How does an antibody grip a surface that is partly greasy and partly polar? This site, on a quorum-sensing-regulated virulence factor from Cyclobacteriaceae, sets helices rich in aromatic rings beside a loop offering bare backbone, a lysine and a glutamine. Covering the rings is favorable, but polar groups that lose their water need new partners.

Target sequence: MRLRDTDPMPFGKYQGTPMANVPDSYLLWLYSKYKEQVAEGKEIRGDSHRVMLYIENFGVHNLKP

Starting antibody Fv: VH: QVQLVQSGAEVKKPGSSVKVSCKASGGNLDYAVASWVRQAPGQGLEYLGEVMLRAGHKNYNKKFKGRVTITADKSTSTAYMELSSLRSEDTAVYYCARNEARGFEDYLGIAYWGQGTMVTVSS VL: DVVMTQSPLSLPVTLGQPASISCRSSQSLVFSYGDTKLNWFQQRPGQSPRRLIYKVSNRASGVPDRFSGSGSGTDFTLKISRVEAEDVGVYYCMQEYQLSPTFGQGTKLEIK

Computed backbone of the complex, before any changes:
Amino acid sequence: MRLRDTDPMPFGKYQGTPMANVPDSYLLWLYSKYKEQVAEGKEIRGDSHRVMLYIENFGVHNLKP
Amino acid sequence: QVQLVQSGAEVKKPGSSVKVSCKASGGNLDYAVASWVRQAPGQGLEYLGEVMLRAGHKNYNKKFKGRVTITADKSTSTAYMELSSLRSEDTAVYYCARNEARGFEDYLGIAYWGQGTMVTVSS
Amino acid sequence: DVVMTQSPLSLPVTLGQPASISCRSSQSLVFSYGDTKLNWFQQRPGQSPRRLIYKVSNRASGVPDRFSGSGSGTDFTLKISRVEAEDVGVYYCMQEYQLSPTFGQGTKLEIK
Repeated sequence: MRLRDTDPMPFGKYQGTPMANVPDSYLLWLYSKYKEQVAEGKEIRGDSHRVMLYIENFGVHNLKP
Repeated sequence: QVQLVQSGAEVKKPGSSVKVSCKASGGNLDYAVASWVRQAPGQGLEYLGEVMLRAGHKNYNKKFKGRVTITADKSTSTAYMELSSLRSEDTAVYYCARNEARGFEDYLGIAYWGQGTMVTVSS
Repeated sequence: DVVMTQSPLSLPVTLGQPASISCRSSQSLVFSYGDTKLNWFQQRPGQSPRRLIYKVSNRASGVPDRFSGSGSGTDFTLKISRVEAEDVGVYYCMQEYQLSPTFGQGTKLEIK
């Protein structure tokens, strides 16, 4: 269930692109949207959760804008 | 209603640069991607690159070997495309185009087109 | 890069008759997650392109129901059930899979 660097991005603009090749600035933007949803009391589920965990495991501070 | 309004026609000499603007309005601009596509006279469509208007993320067609620079001004929701070292074969109509997306997960691709900007490169 | 190949490149059609345009991709556009991002555009003489179809078969808002799209994998088709005079123009398929979008060469539809 965990996304690895070689696994395809499951949705959105970069759907199908290996996670390691998804641009950092896109991942940072996406993560900001997840943080907005969490702040609104929403639960992040499914493929969005898998991507959010991938970003957190990589380390948000390691993504370059 | 999504609208894209481009800057006016340009006549340029070989070796110079051109900068075309595209003001975007309507729809949810948080998800907006402005793409640049050109069309030489009598020819098909060619993608140049893109920028996410709010996020700033960019992508470029490698064919242009770094001659293309695409930027966005968040405060005016305006994208810019600059093509340097102009050649006669760069004579084309330059379109900006905008995606449709239904949230950050449902990307529908290029949907809306500006009116086009004619760039003529001649000595 | 994914190469999109259209046929025919020139399509003379009698008014009221059906028209069919083929678009083939150099690699499969089917993906285990989600939809195929294969779009169709119409460019009338002297105008900007206009989206007709997105995600293979969905008509864009304001597009008449005589236009339909179909296909999967590497093979895609745009059909016009009854060609009208306003349908004159050049039709492009476009893929937006993973990387930079690429367009077919265009199919010029003319009334004969």

Every structure and outcome here is inferred from computational predictions, not measured. Numbering runs sequentially along each chain, and each mutant is built on and compared with the template, the best design so far.

## Mutant 1: CDR-H3 and CDR-L1

Q: Are heavy-chain tyrosine 107 to proline and light-chain aspartate 35 to isoleucine worth keeping?

A: No, predicted binding declines, so the template stays. Heavy-chain Tyr107 rests against target Gly12 and Lys13, while light-chain Asp35 grazes target Gln15. The mutant cannot be placed reliably on the target, so its contacts offer no explanation.

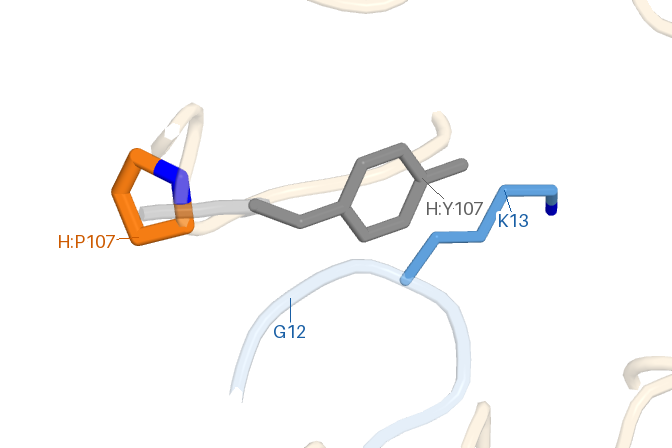
Heavy-chain tyrosine 107 to proline, overlaid on the template's pose near target Gly12 and Lys13, with the old side chain gray, the new orange and the target's residues blue. Each close-up shows one of several predicted models, with close polar atoms joined by dashes; only those that persist from model to model count as bonds in the text.

## Mutant 2: CDR-H3 and CDR-L1

Q: With heavy-chain alanine 101 to tryptophan and light-chain tyrosine 33 to asparagine, does binding drop?

A: No, predicted binding climbs sharply, and this becomes the template. The alanine has no lasting contact, whereas tryptophan reaches target Lys13 and Tyr26, plausibly filling a gap. The light-chain mutation trades packing against target Pro8 and Pro10 for a hydrogen bond to Gln15. Heavy-chain Glu105 also gains a hydrogen bond to target Tyr34. The credit belongs to the pair.

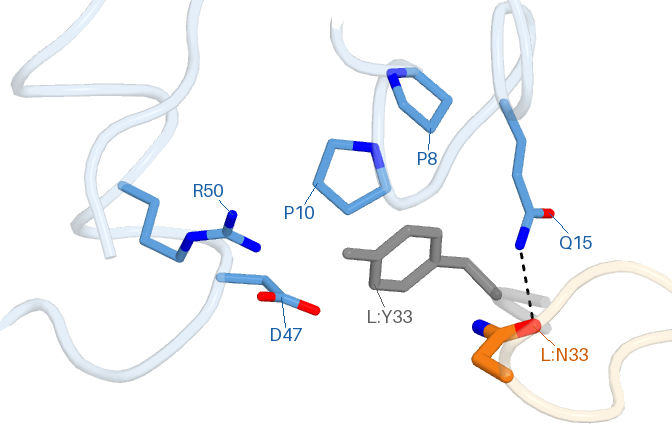
Light-chain tyrosine 33 to asparagine, with target Pro8, Pro10 and Gln15.

## Mutant 3: CDR-H2

Q: Does heavy-chain alanine 55 to leucine make binding weaker or stronger?

A: Stronger, the prediction says, and leucine joins the template. Alanine only brushes target Ser25, while leucine extends to the rings of target Tyr26 and Trp29. Burying that aromatic surface likely explains the gain from this lone mutation.

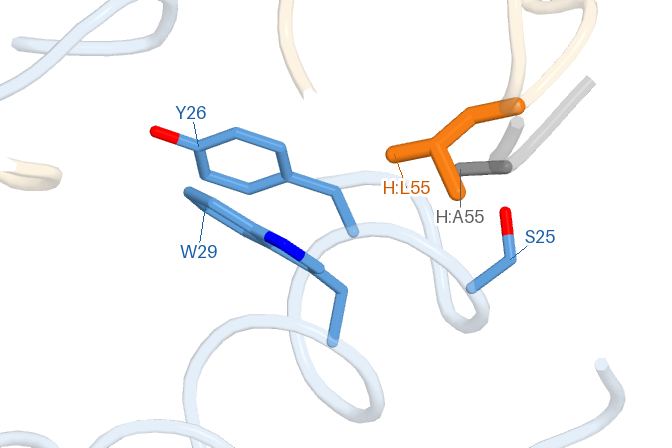
Heavy-chain alanine 55 to leucine, with target Ser25, Tyr26 and Trp29.

## Mutant 4: CDR-H3

Q: Do heavy-chain phenylalanine 104 to glutamine and glutamate 105 to glycine cost us anything?

A: Yes, much predicted binding is lost, and neither is kept. Phenylalanine nestles among target Trp29, Leu30, Lys33, Tyr34 and Gln37; glutamine only touches Lys33 and hydrogen bonds to Gln37. Glycine preserves the backbone bond to target Gly12 but loses glutamate's packing against Phe11 and hydrogen bonds to Tyr34 and Ser48. Either set of losses could be responsible.

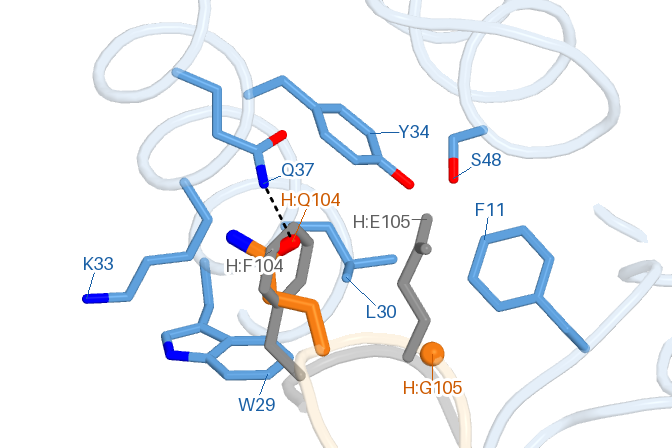
Heavy-chain phenylalanine 104 to glutamine and glutamate 105 to glycine, with target Phe11, Trp29, Tyr34 and Ser48.

## Mutant 5: CDR-L1

Q: Any benefit from light-chain phenylalanine 31 to asparagine and lysine 37 to aspartate?

A: None. The pair is a large predicted liability and is dropped. Asparagine hydrogen bonds to target Gln15 but gives up the ring's cover of Gly16. Aspartate loses lysine's hydrogen bonds to target Gln15 and the Gly12 backbone; it is shorter and cannot donate to a carbonyl. Together they probably loosen the hold on this loop.

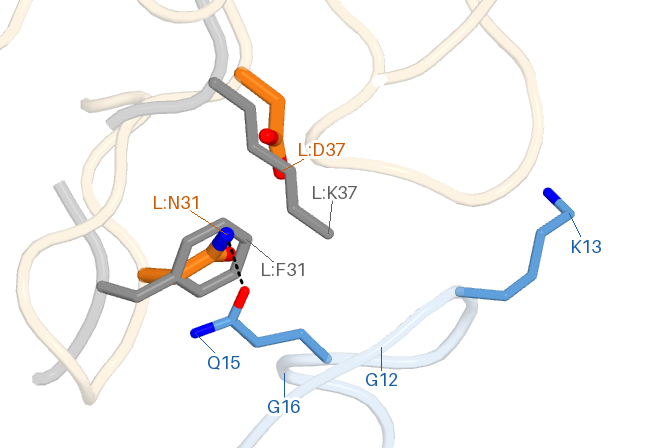
Light-chain phenylalanine 31 to asparagine and lysine 37 to aspartate, with target Gly12, Gln15 and Gly16.

## Mutant 6: CDR-H3 and CDR-L1

Q: How does heavy-chain tyrosine 107 to aspartate with light-chain lysine 37 to threonine compare with the template?

A: Its predicted affinity falls far short, so the template stands. Both original residues meet the target loop around Gly12. Neither replacement keeps a stable contact, and the antibody shifts position, perhaps because neighboring supports vanish together.

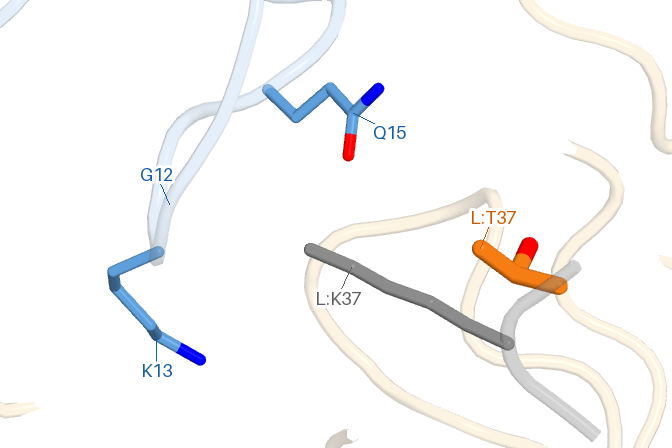
Light-chain lysine 37 to threonine, with target Gly12, Lys13 and Gln15.

## Mutant 7: CDR-H1 and CDR-H2

Q: Are heavy-chain tyrosine 31 to isoleucine and histidine 57 to proline worth adopting?

A: Yes, predicted binding improves, and both enter the template. Isoleucine maintains the contact with target Trp29. Proline still lies against target Pro23 but loses histidine's hydrogen bond to Ser25, which now bonds to the backbone of heavy-chain Leu55. Heavy-chain Asp30 also gains contact with target Trp29. Proline may stiffen its loop in a useful shape, though the mutations are not tested separately.

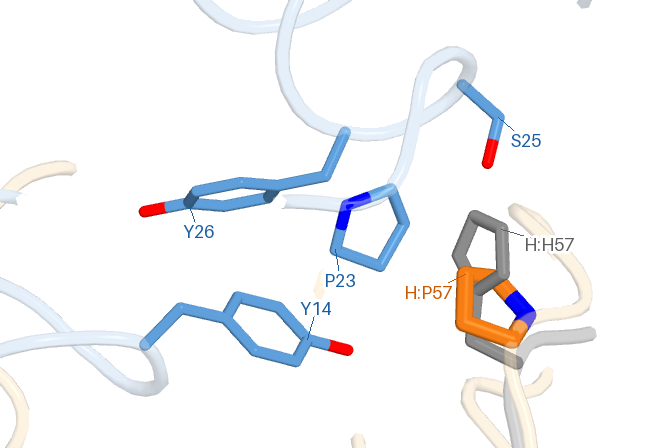
Heavy-chain histidine 57 to proline, with target Tyr14, Pro23 and Ser25.

## Mutant 8: CDR-H1 and CDR-H3

Q: With heavy-chain isoleucine 31 to valine and tyrosine 107 to asparagine, does binding drop?

A: No, predicted binding holds steady, and the template is unchanged. Valine still meets target Trp29, and asparagine still covers target Gly12 and Lys13, suggesting that a ring is optional there. Light-chain Lys37 loses its bond to target Gly12 without evident cost.

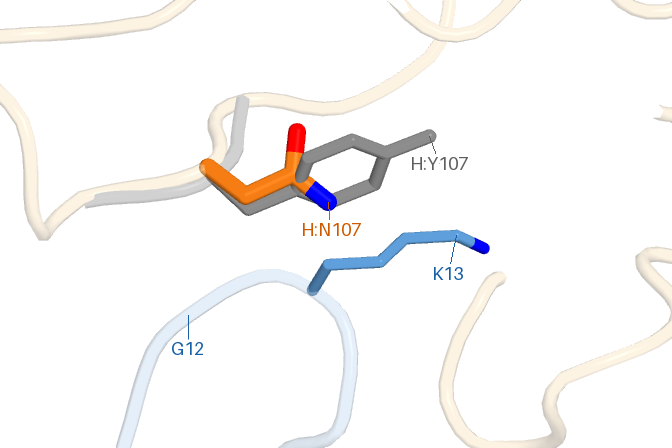
Heavy-chain tyrosine 107 to asparagine, with target Gly12 and Lys13.

## Mutant 9: CDR-H2 and CDR-H3

Q: Do heavy-chain leucine 55 to proline and tryptophan 101 to serine make binding weaker or stronger?

A: Much weaker, by prediction, so both are discarded. Proline touches target Ser25 but loses the backbone hydrogen bond to it, along with the packing against Tyr26 and Trp29. Serine keeps none of tryptophan's contacts with target Gly12, Lys13 and Tyr26. The shared retreat from target Tyr26 is a likely cause.

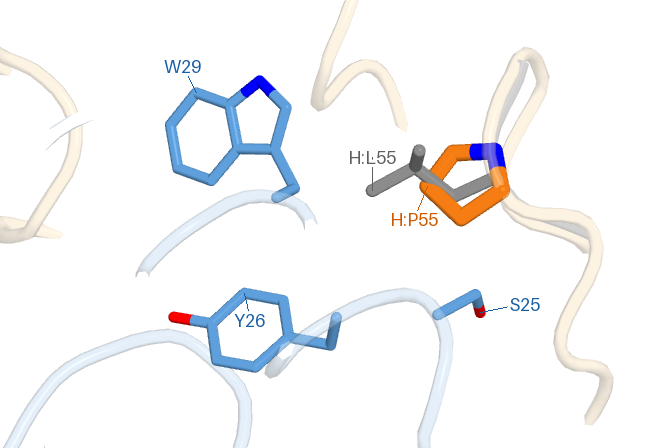
Heavy-chain leucine 55 to proline, with target Ser25, Tyr26 and Trp29.

## Mutant 10: CDR-H3 and CDR-L1

Q: Is there a cost to heavy-chain tyrosine 107 to glutamine plus light-chain asparagine 33 to glutamine?

A: Yes, predicted binding falls, and the template remains. The heavy-chain glutamine still contacts target Gly12 and Lys13. The light-chain glutamine exchanges a hydrogen bond to target Gln15 for one to Arg50 and contact with Pro10. Heavy-chain Trp101 slips off target Gly12, but other contacts form, so the reason for the decline is unclear.

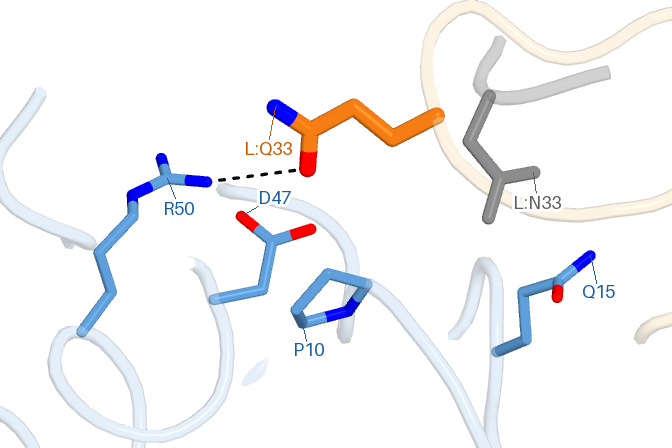
Light-chain asparagine 33 to glutamine, with target Pro10, Gln15 and Arg50.

## Mutant 11: CDR-H3 and CDR-L1

Q: Any benefit from heavy-chain glutamate 105 to tyrosine and light-chain asparagine 33 to glycine?

A: None. The predicted penalty is large, and neither is kept. Tyrosine reaches target Leu30 and Gln37 but forfeits the hydrogen bonds to Tyr34 and Ser48. It appears to crowd out heavy-chain Phe104, which loses target Leu30, Tyr34 and Gln37. Glycine, meanwhile, removes a hydrogen bond to target Gln15.

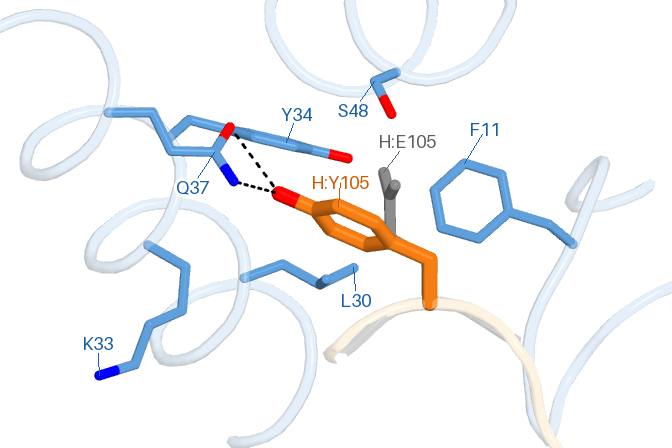
Heavy-chain glutamate 105 to tyrosine, with target Leu30, Tyr34, Gln37 and Ser48.

## Mutant 12: CDR-L1 and CDR-L3

Q: How does light-chain lysine 37 to asparagine with leucine 99 to isoleucine compare with the template?

A: It closely matches the template's predicted affinity and does not replace it. Isoleucine, like leucine, leans on target Tyr14. Asparagine lacks lysine's hydrogen bond to the target Gly12 backbone, again suggesting that this bond is dispensable.

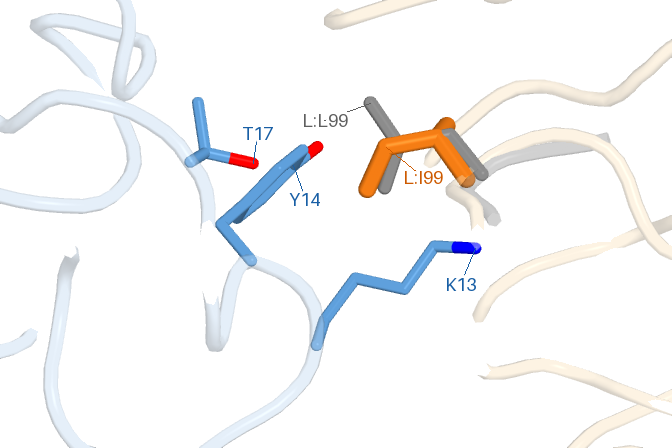
Light-chain leucine 99 to isoleucine, with target Lys13, Tyr14 and Thr17.

## Mutant 13: CDR-L3

Q: Is light-chain leucine 99 to isoleucine worth keeping on its own?

A: Not especially; predicted binding barely changes, so leucine stays. The two equally sized hydrophobic side chains both contact target Tyr14. This implies that the lysine mutation in mutant 12 is also roughly neutral.

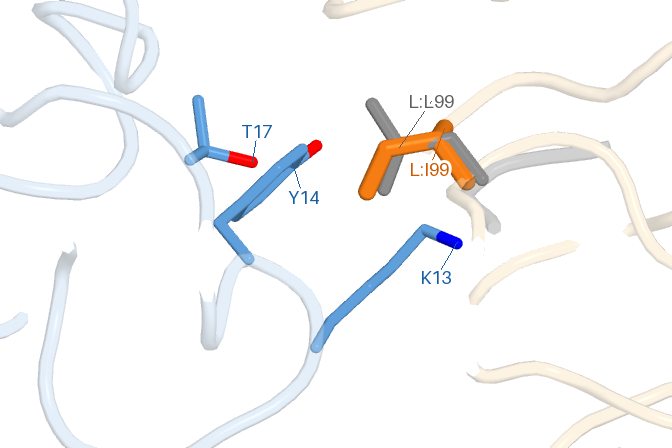
Light-chain leucine 99 to isoleucine, beside target Lys13, Tyr14 and Thr17.

## Mutant 14: CDR-H2 and CDR-L1

Q: With heavy-chain leucine 55 to histidine and light-chain aspartate 35 to threonine, does binding drop?

A: Yes, predicted binding drops, and the pair is set aside. Histidine retains the backbone bond to target Ser25 and contact with Trp29, but no longer covers Ser25 or Tyr26. Threonine loses aspartate's hydrogen bond to target Gln15. Poorer hydrophobic packing, the missing bond or both may be to blame.

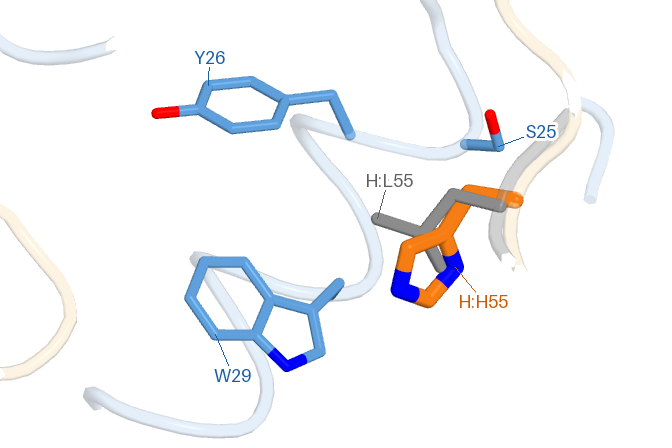
Heavy-chain leucine 55 to histidine, with target Ser25, Tyr26 and Trp29.

## Mutant 15: CDR-H2

Q: Do heavy-chain methionine 52 to valine and leucine 55 to isoleucine make binding weaker or stronger?

A: Probably neither; the predictions are roughly equal, and the template stays. Valine largely gives up methionine's contacts with target Tyr14 and Tyr26. Isoleucine holds target Ser25 and Tyr26 but releases Trp29. A salt bridge gained between heavy-chain Asp30 and target Lys33 may offset these losses.

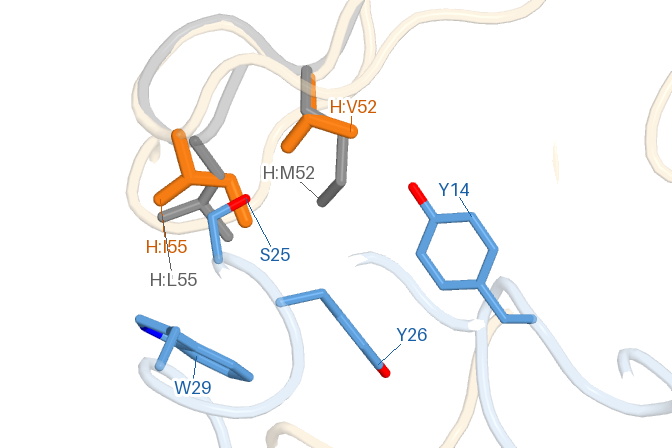
Heavy-chain methionine 52 to valine and leucine 55 to isoleucine, with target Tyr14, Ser25, Tyr26 and Trp29.

## What this target wants

The best design overall is mutant 7, with a confidently modelled interface and far better predicted binding than the start. It differs from the start in heavy-chain Ile31, Leu55, Pro57 and Trp101, and light-chain Asn33.

Final sequence: VH: QVQLVQSGAEVKKPGSSVKVSCKASGGNLDIAVASWVRQAPGQGLEYLGEVMLRLGPKNYNKKFKGRVTITADKSTSTAYMELSSLRSEDTAVYYCARNEWRGFEDYLGIAYWGQGTMVTVSS VL: DVVMTQSPLSLPVTLGQPASISCRSSQSLVFSNGDTKLNWFQQRPGQSPRRLIYKVSNRASGVPDRFSGSGSGTDFTLKISRVEAEDVGVYYCMQEYQLSPTFGQGTKLEIK

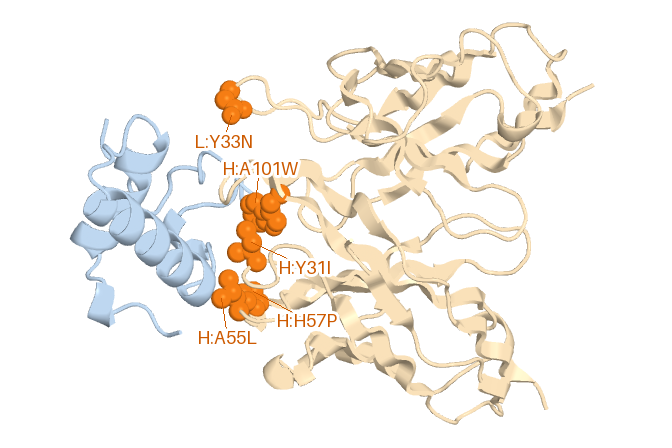
The whole final complex, with the target pale blue, the antibody pale orange and side chains that differ from the start as orange spheres.

Against the target's helices, the predictions favor hydrophobic cover from the heavy chain: phenylalanine at 104, tryptophan at 101, and leucine or perhaps isoleucine at 55 to reach target Tyr26. Beside these they favor heavy-chain Glu105, which hydrogen bonds to target Tyr34 and Ser48 while leaving its neighbor room.

Along the target's loop, they favor light-chain Phe31 over target Gln15 and Gly16, with short polar partners for that glutamine at light-chain 33 and 35. Heavy-chain Glu50 pairs with target Lys13, though no mutant tests it. Heavy-chain 107 accepts tyrosine or asparagine, and light-chain 37 lysine or asparagine, while heavy-chain 31 and 52 and light-chain 99 tolerate modest aliphatic swaps.

Most of this evidence comes from paired mutations, so individual assignments are tentative. The predictions nevertheless argue against shrinking the heavy-chain aromatics at 101 and 104, placing a bulky ring at heavy-chain 105, or stripping several contacts from the target's loop at once.